How does a small protein grip a face made mostly of β-strands? Our target, a bacterial DUF1207 domain-containing protein, lays out aromatic rings among small hydroxyl groups, with acidic and basic side chains close together. A binder has to cover the greasy parts while leaving the polar groups suitable partners.

Here is the target: MEANPAADEIGPLFTLFLLTETEYRPSLFFGSSSDRIGSPAGKQSYFATLSKYMLPLRSSFYASLNYSEWDESFNIPFGAEFNFGKGISVRSMYDGQRSHLLFNFYGETYGASLMYIWLEKIGISISFGIF

And here is the starting nanobody: QVQLVESGGGLVQAGGSLRLSCAASGSDGFILQMGWYRQAPGKQREVVATSFWFGATKYADSVKGRFTISRDNDKNTVDLQMNNLKPEDTADYYCRASIIESIGNVGNYWGQGTQVTVSS

Predicted structure:
């Protein structure tokens, strides 16, 4: 699952009180976006997120306190990403209600993703670039 | 889908300079940080320099005073100016971007790398 602009033309991503990531400390940021995949157009999420990339493990983790306009309540999204080298990575995400998997394959001039949305539906994304 | 493309690597004599560039494309999210990493043969990948969205920078001790990172938020690019290069700087150089996506998800994206070789 990849982020898209909110279905409303303006889903402002506003960041306040950012704490920068260090080798020993996660980043902390506040922001907004469209609500989770499947939400009605114009519904927003407002979140505070801790995120850390762990270079020796080639992996990252995040967790958020999130207010969902669709649910009119708070939830706790979280996820992890693992990089296996050779342009292959896997991301596991819980969006506060449902879980998703994203398998990424990257080459020099191409990218492909296999998305397992809600652990029910399959999506595919393919891109090419001339660099 | 987000892609990072590095350029600017090559062969240079010790004491010389190179400028690496990395461009991020396909991002709808807020790019929280961009940075450069390097990996020499037989060694683990290490951080070289990081640029944060509000302008703060951080450098590895081994490159302070010789390398300068700069970021153009409008173009989603990050450059690494490498001066007074030493043979020890020989490595594959990789660009990383951390991007805030929907509902607080964070993606970490890497380029394919560009080789820098410094001859004595």

Numbering is sequential along each chain, not by an antibody scheme. Every structure and every change in binding here is a computational prediction, and nothing is measured.

At the start, the binder's CDR3 lies across the strands, touching target F29, F47, Y53 and R91, while CDR2 meets target T20. Each mutant is built on the best design so far, which we call the baseline.

## Mutant 1

Q33->R/G107->N/Y109->R is far less likely to bind, by the model, than the start. No reliable pose emerges, so we have only the old contacts to go on. Binder Q33 grazes target E21, G107 grazes target E81 and R91, and Y109 hydrogen-bonds to that same arginine. Replacing the tyrosine may trade a hydrogen bond for charge repulsion, though any of the edits could be responsible.

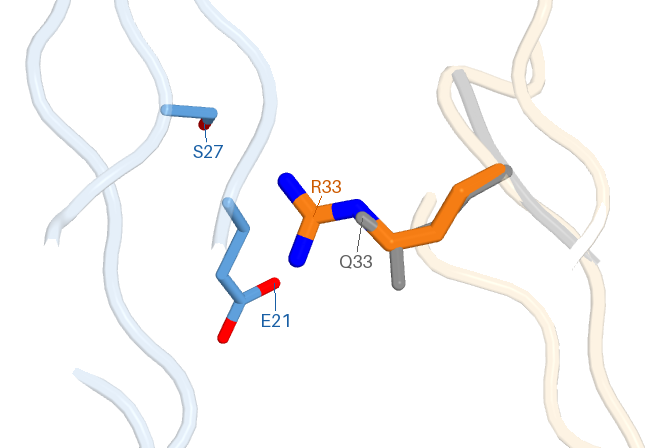
Q33->R laid onto the earlier pose near target E21 and S27, with the old side chain gray, the new one orange and target residues blue. In every panel, a dashed line is a polar contact in that particular model; the text counts only contacts that most of the models share.

## Mutant 2

F30->M/E101->W outperforms the start in silico. Binder F30 only brushes target T15, whereas the flexible methionine packs against both P12 and T15. Position 101 gives up its salt bridge to target R91, and the tryptophan rests on target A6 and A7. Binder N105 and V106 also gain packing, on target M93 and Y62 respectively. The added nonpolar contact plausibly outweighs the lost ion pair. Both edits enter the baseline.

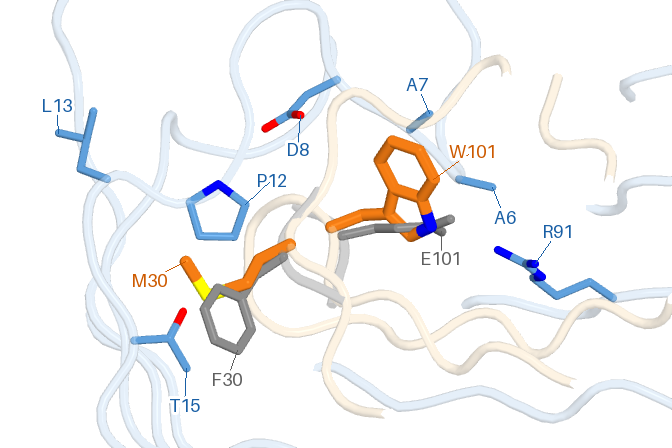
E101->W and F30->M, with target A6, A7, P12, T15 and R91.

## Mutant 3

With I100->E/I103->L, the design underperforms the baseline in silico. Binder I100 sits among target P12, F17, F29 and F47. Glutamate gains a hydrogen bond to target T15 but loses F17, and holding a charge among those rings is probably costly. Leucine at 103 keeps the backbone hydrogen bond to target S33 but lets go of P77.

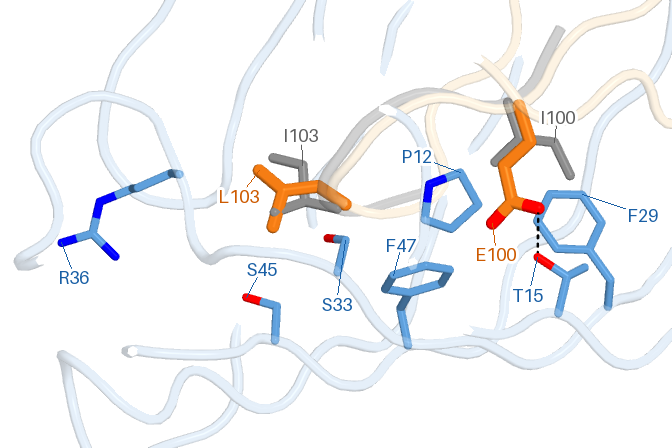
I103->L and I100->E, with target T15, F29, S33, R36 and F47.

## Mutant 4

By the model, L32->I/F54->Y is less likely to bind. In CDR1, binder L32 spans target F17 and F29, but isoleucine here reaches only F17. In CDR2, the tyrosine keeps target T20 and loses F17. Binder M30 and I100 also come away from target P12. Conservative as they look, these edits together seem to thin the hydrophobic packing.

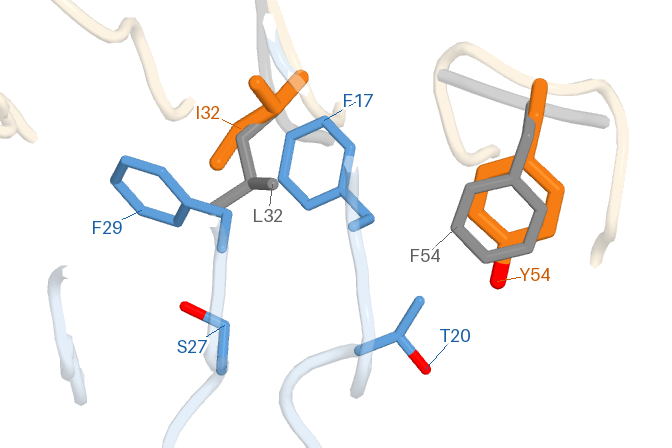
L32->I and F54->Y, with target F17, T20, S27 and F29.

## Mutant 5

M30->L/W101->E/I103->P underperforms in silico. Leucine keeps the methionine's partners, target P12 and T15, and glutamate restores the salt bridge to target R91 at the expense of A6 and A7. Proline has no amide hydrogen to donate, and the backbone bond from 103 to target S33 disappears. That loss may matter, and the recovered salt bridge does not rescue the combination.

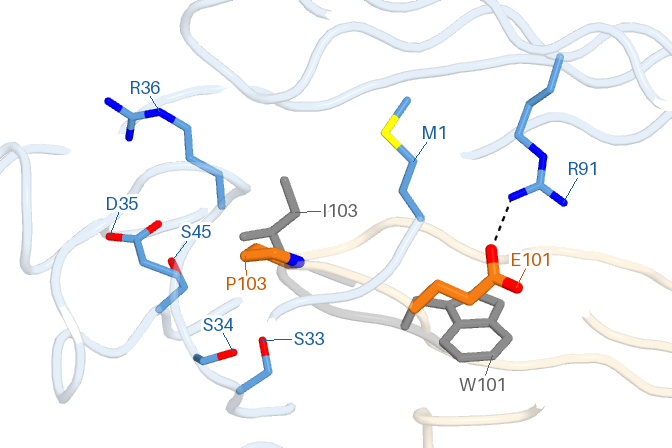
I103->P and W101->E, with target S33, D35, R36, S45 and R91.

## Mutant 6

For F52->W/S102->V, the model finds binding far less likely. The larger ring at 52 extends its reach from target T20 to F17 and E21. Valine cannot make the hydrogen bond that binder S102 offers target D8, and it packs on target S33 instead. Binder M30 and I100 lose target P12, so the added bulk and lost hydroxyl may unsettle neighbouring loops.

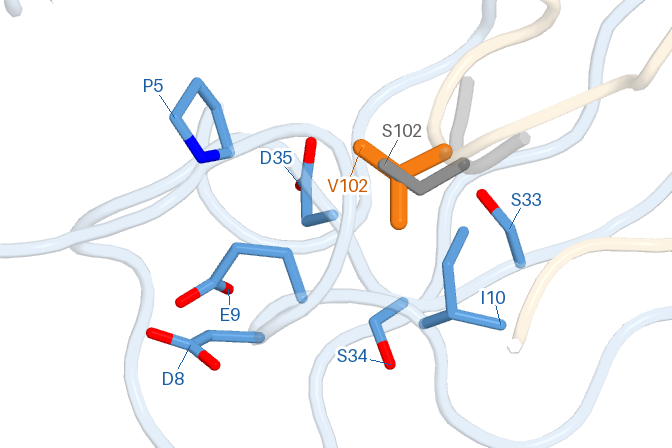
S102->V, with target D8, S33 and D35.

## Mutant 7

K58->V/G107->L is less likely to bind than the baseline, by the model. Valine removes a positive charge near target R25, but also the lysine's hydrogen bond to target T20. Leucine at 107 packs against target R91, while binder Y109 loses its hydrogen bond to that residue. A side chain in place of glycine may disturb the arginine's other partners.

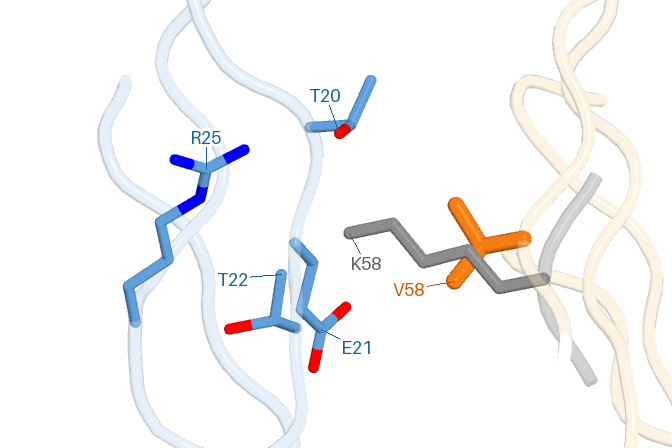
K58->V, with target T20, E21, T22 and R25.

## Mutant 8

In silico, Q33->K/F54->Y underperforms by a wide margin, and the model cannot place it with confidence. In the baseline, binder Q33 lightly touches target E21, and F54 packs on target F17 and T20. A lysine near a glutamate sounds attractive, but binder R96 already pairs with E21. As in mutant 1, an extra cation may be unwelcome, although neither mutant tests it alone.

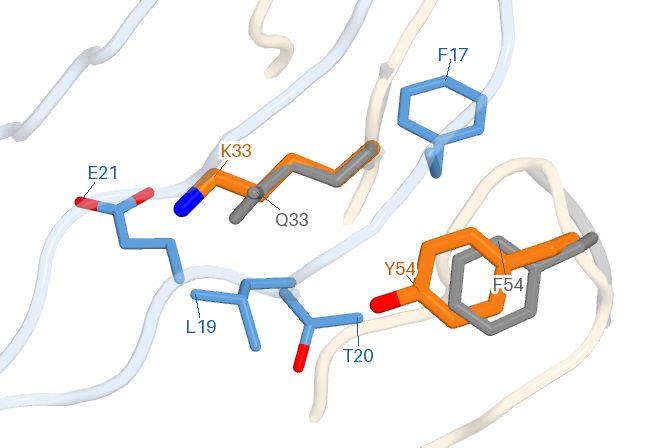
F54->Y and Q33->K laid onto the earlier pose, with target F17, T20 and E21.

## Mutant 9

G26->F/W53->F/I103->V is more likely to bind, by the model. Position 26 has no lasting target contact before or after, and the smaller ring at 53 still packs on target F17. Valine at 103 drops target D95 but retains D35, R36, P77 and the backbone bond to S33. New hydrogen bonds join binder Q1 to target S125, binder N105 to target R91, and the backbones of binder D28 and target G11. The trimmed side chains may let the binder settle better, though the edited positions' own contacts explain little. All three edits carry forward.

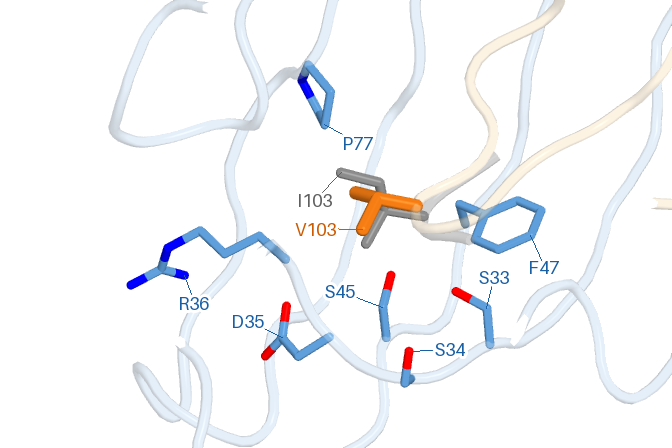
I103->V, with target S33, D35, R36 and P77.

## Mutant 10

V103->I/G107->K underperforms heavily in silico. Isoleucine adds packing on target S45 and N66, and lysine forms salt bridges with target E2 and E81. But the lysine also sits close to the positive target R91, the pose shifts, and the recently gained bonds to target S125 and G11 vanish. Since earlier baselines accommodate I103, the lysine is the likelier cause.

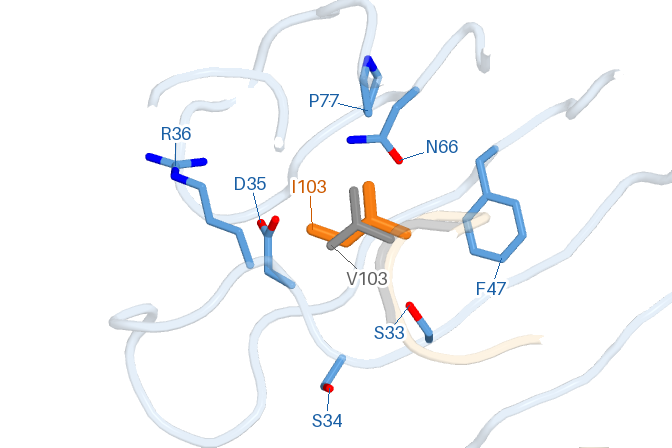
V103->I, with target S33, D35, R36, N66 and P77.

## Mutant 11

The model rates L32->I/F53->R/R96->W far less likely to bind. This time isoleucine keeps target F17 and F29 and adds T15. Arginine at 53, however, abandons F17 and finds no stable partner. Tryptophan at 96 touches target E21 but cannot replace the salt bridge, and the packing on target Y53 goes too. The binder shifts, plausibly because it loses hydrophobic and ionic anchors together.

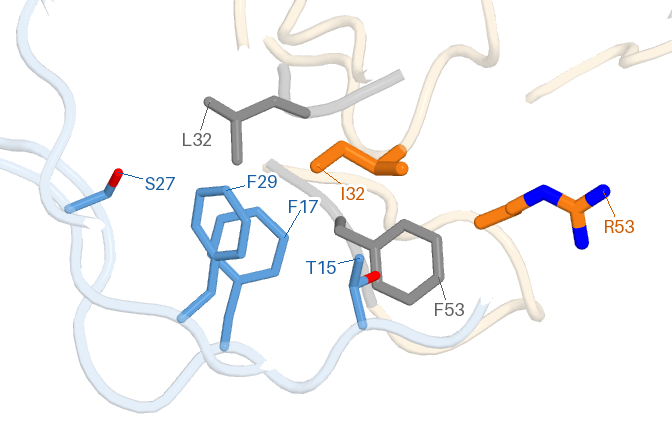
L32->I and F53->R, with target T15, F17, S27 and F29.

## Mutant 12

Against the baseline, F54->I/K58->T outperforms in silico. In this baseline binder F54 touches only target F17, while isoleucine packs on both F17 and T20. K58 by now just skims target T22, so little seems lost when threonine makes no lasting contact. Farther away, binder L4 and N108 gain backbone hydrogen bonds to target G107 and N83 respectively. A compact, branched side chain may suit 54 better than a ring. Both edits join the baseline.

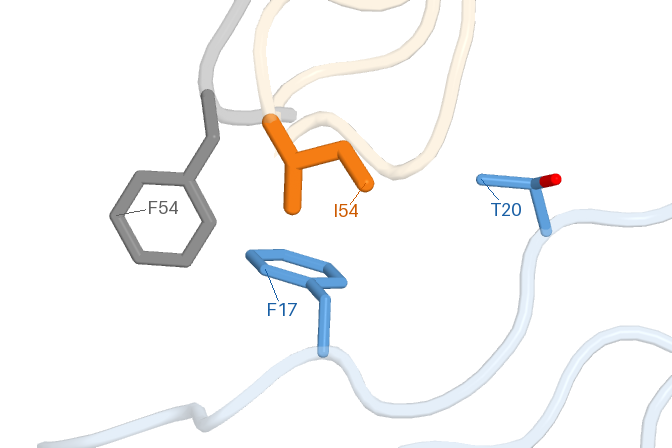
F54->I, with target F17 and T20.

## Mutant 13

L32->V/G104->A comes out less likely to bind, by the model. Shortening binder L32 gives up target S27 and F29, leaving only F17. Alanine at 104 packs on target F29, F47 and T49, but the glycine's backbone hydrogen bond to T49 is gone. Binder F53 and I54 also lose target F17. Even a methyl group may displace this closely fitted loop.

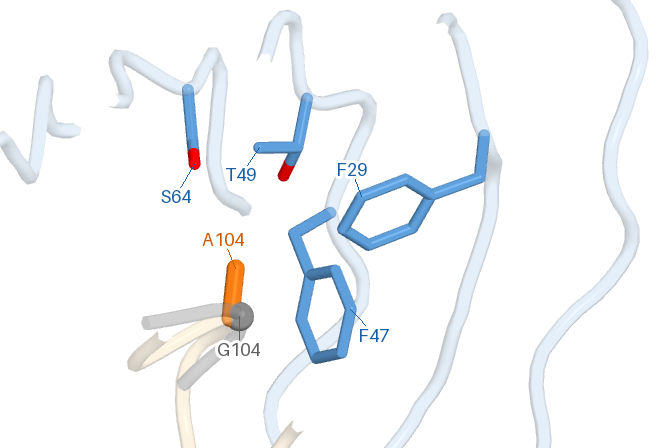
G104->A, with target F29, F47, T49 and S64.

## Mutant 14

L32->S/I100->V/G104->S greatly underperforms the baseline in silico. Serine at 32 retains only target F17, and valine at 100 exchanges target P12 and F17 for T15 while keeping F29. Serine at 104 makes its backbone bond to target Y62 instead of T49. The likely picture is an underfilled aromatic patch beside a repositioned CDR3.

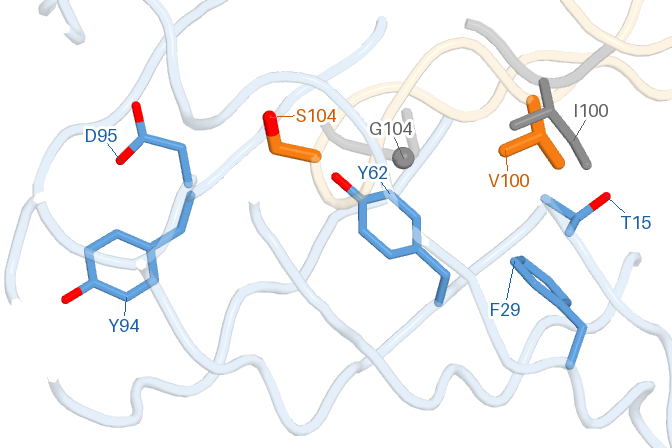
G104->S and I100->V, with the old binder laid onto the new pose, near target T15, F29, Y62 and D95.

## Mutant 15

By the model, F52->R/G107->N/N108->M is much less likely to bind, and no dependable pose is found. In the baseline, binder F52 packs on target T20 and E21, and G107 lies near target E81 and R91. Binder N108 packs on target Y53 and hydrogen-bonds to S60, while its backbone bonds to E81 and N83. Methionine lacks the side-chain amide for this polar setting, but we cannot separate its effect from the others.

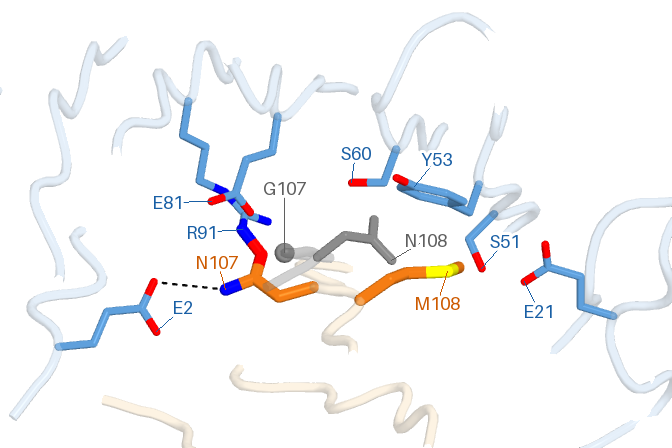
N108->M and G107->N, with target Y53, S60, E81 and R91.

## Mutant 16

F52->L/I100->P underperforms sharply in silico. Leucine keeps target T20 and swaps E21 for F17. Proline withdraws from target P12, F17 and F29, leaving just a glancing contact with T15. The pose moves, and binder L4 loses its backbone bond to target G107. Proline probably both empties the hydrophobic site and constrains the loop.

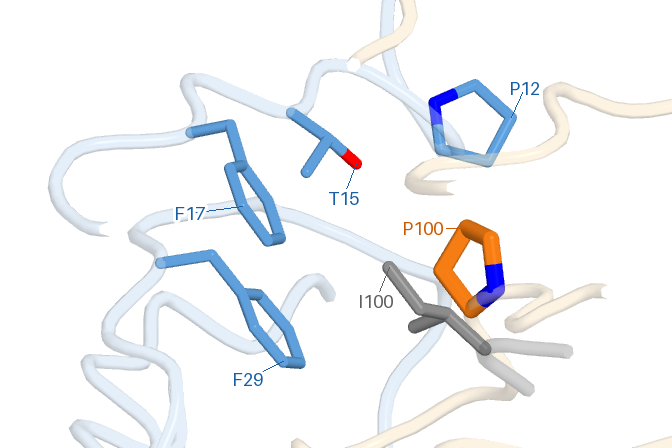
I100->P, with target P12, T15, F17 and F29.

## What this target wants

The best design is mutant 12, which carries G26->F/F30->M/W53->F/F54->I/K58->T/E101->W/I103->V. By the model, it is far more likely to bind than the start, and its interface is predicted with confidence.

Its sequence is: QVQLVESGGGLVQAGGSLRLSCAASFSDGMILQMGWYRQAPGKQREVVATSFFIGATTYADSVKGRFTISRDNDKNTVDLQMNNLKPEDTADYYCRASIIWSVGNVGNYWGQGTQVTVSS

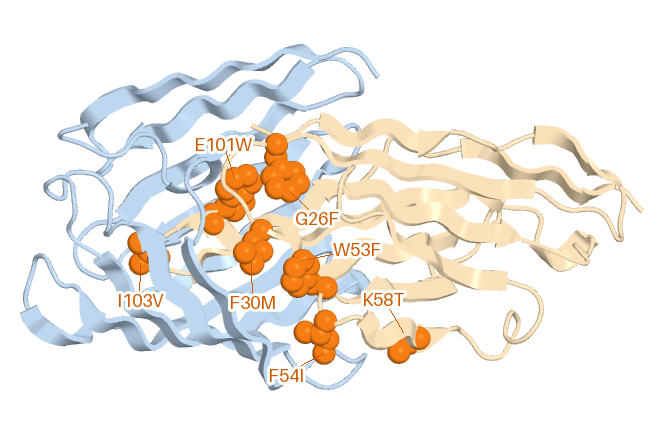
The whole final complex, with the target pale blue, the binder pale orange and side chains that differ from the start as orange spheres.

Because the edits always come in groups, preferences at single positions are inferences. The predictions favor hydrophobic cover over target P12, T15, F17, T20 and F29, supplied by binder M30, L32, F52, F53, I54 and I100. Shape seems to count, since every mutant replacing L32, F52 or I100 loses ground. Tryptophan at 101 accompanies a gain, although it holds no steady contact in the final complex.

In CDR3, they favor a small branched residue at 103 that keeps the backbone bond to target S33, and glycine at 104 and 107. Polar partners matter too: binder R96 pairs with target E21, S102 bonds to the backbone of target A7, N108 to target S60, and N105 and Y109 to target R91. The framework completes the interface, with binder Y37 and W110 on target L55 and the binder's N-terminal strand along target G107, E108 and F131.

The predictions argue against charged or shortened side chains on the aromatic patch, proline at binder 100 or 103, and new positive charge near target R91 or at binder 33. They favor a close fit that preserves backbone hydrogen bonds over simply adding salt bridges.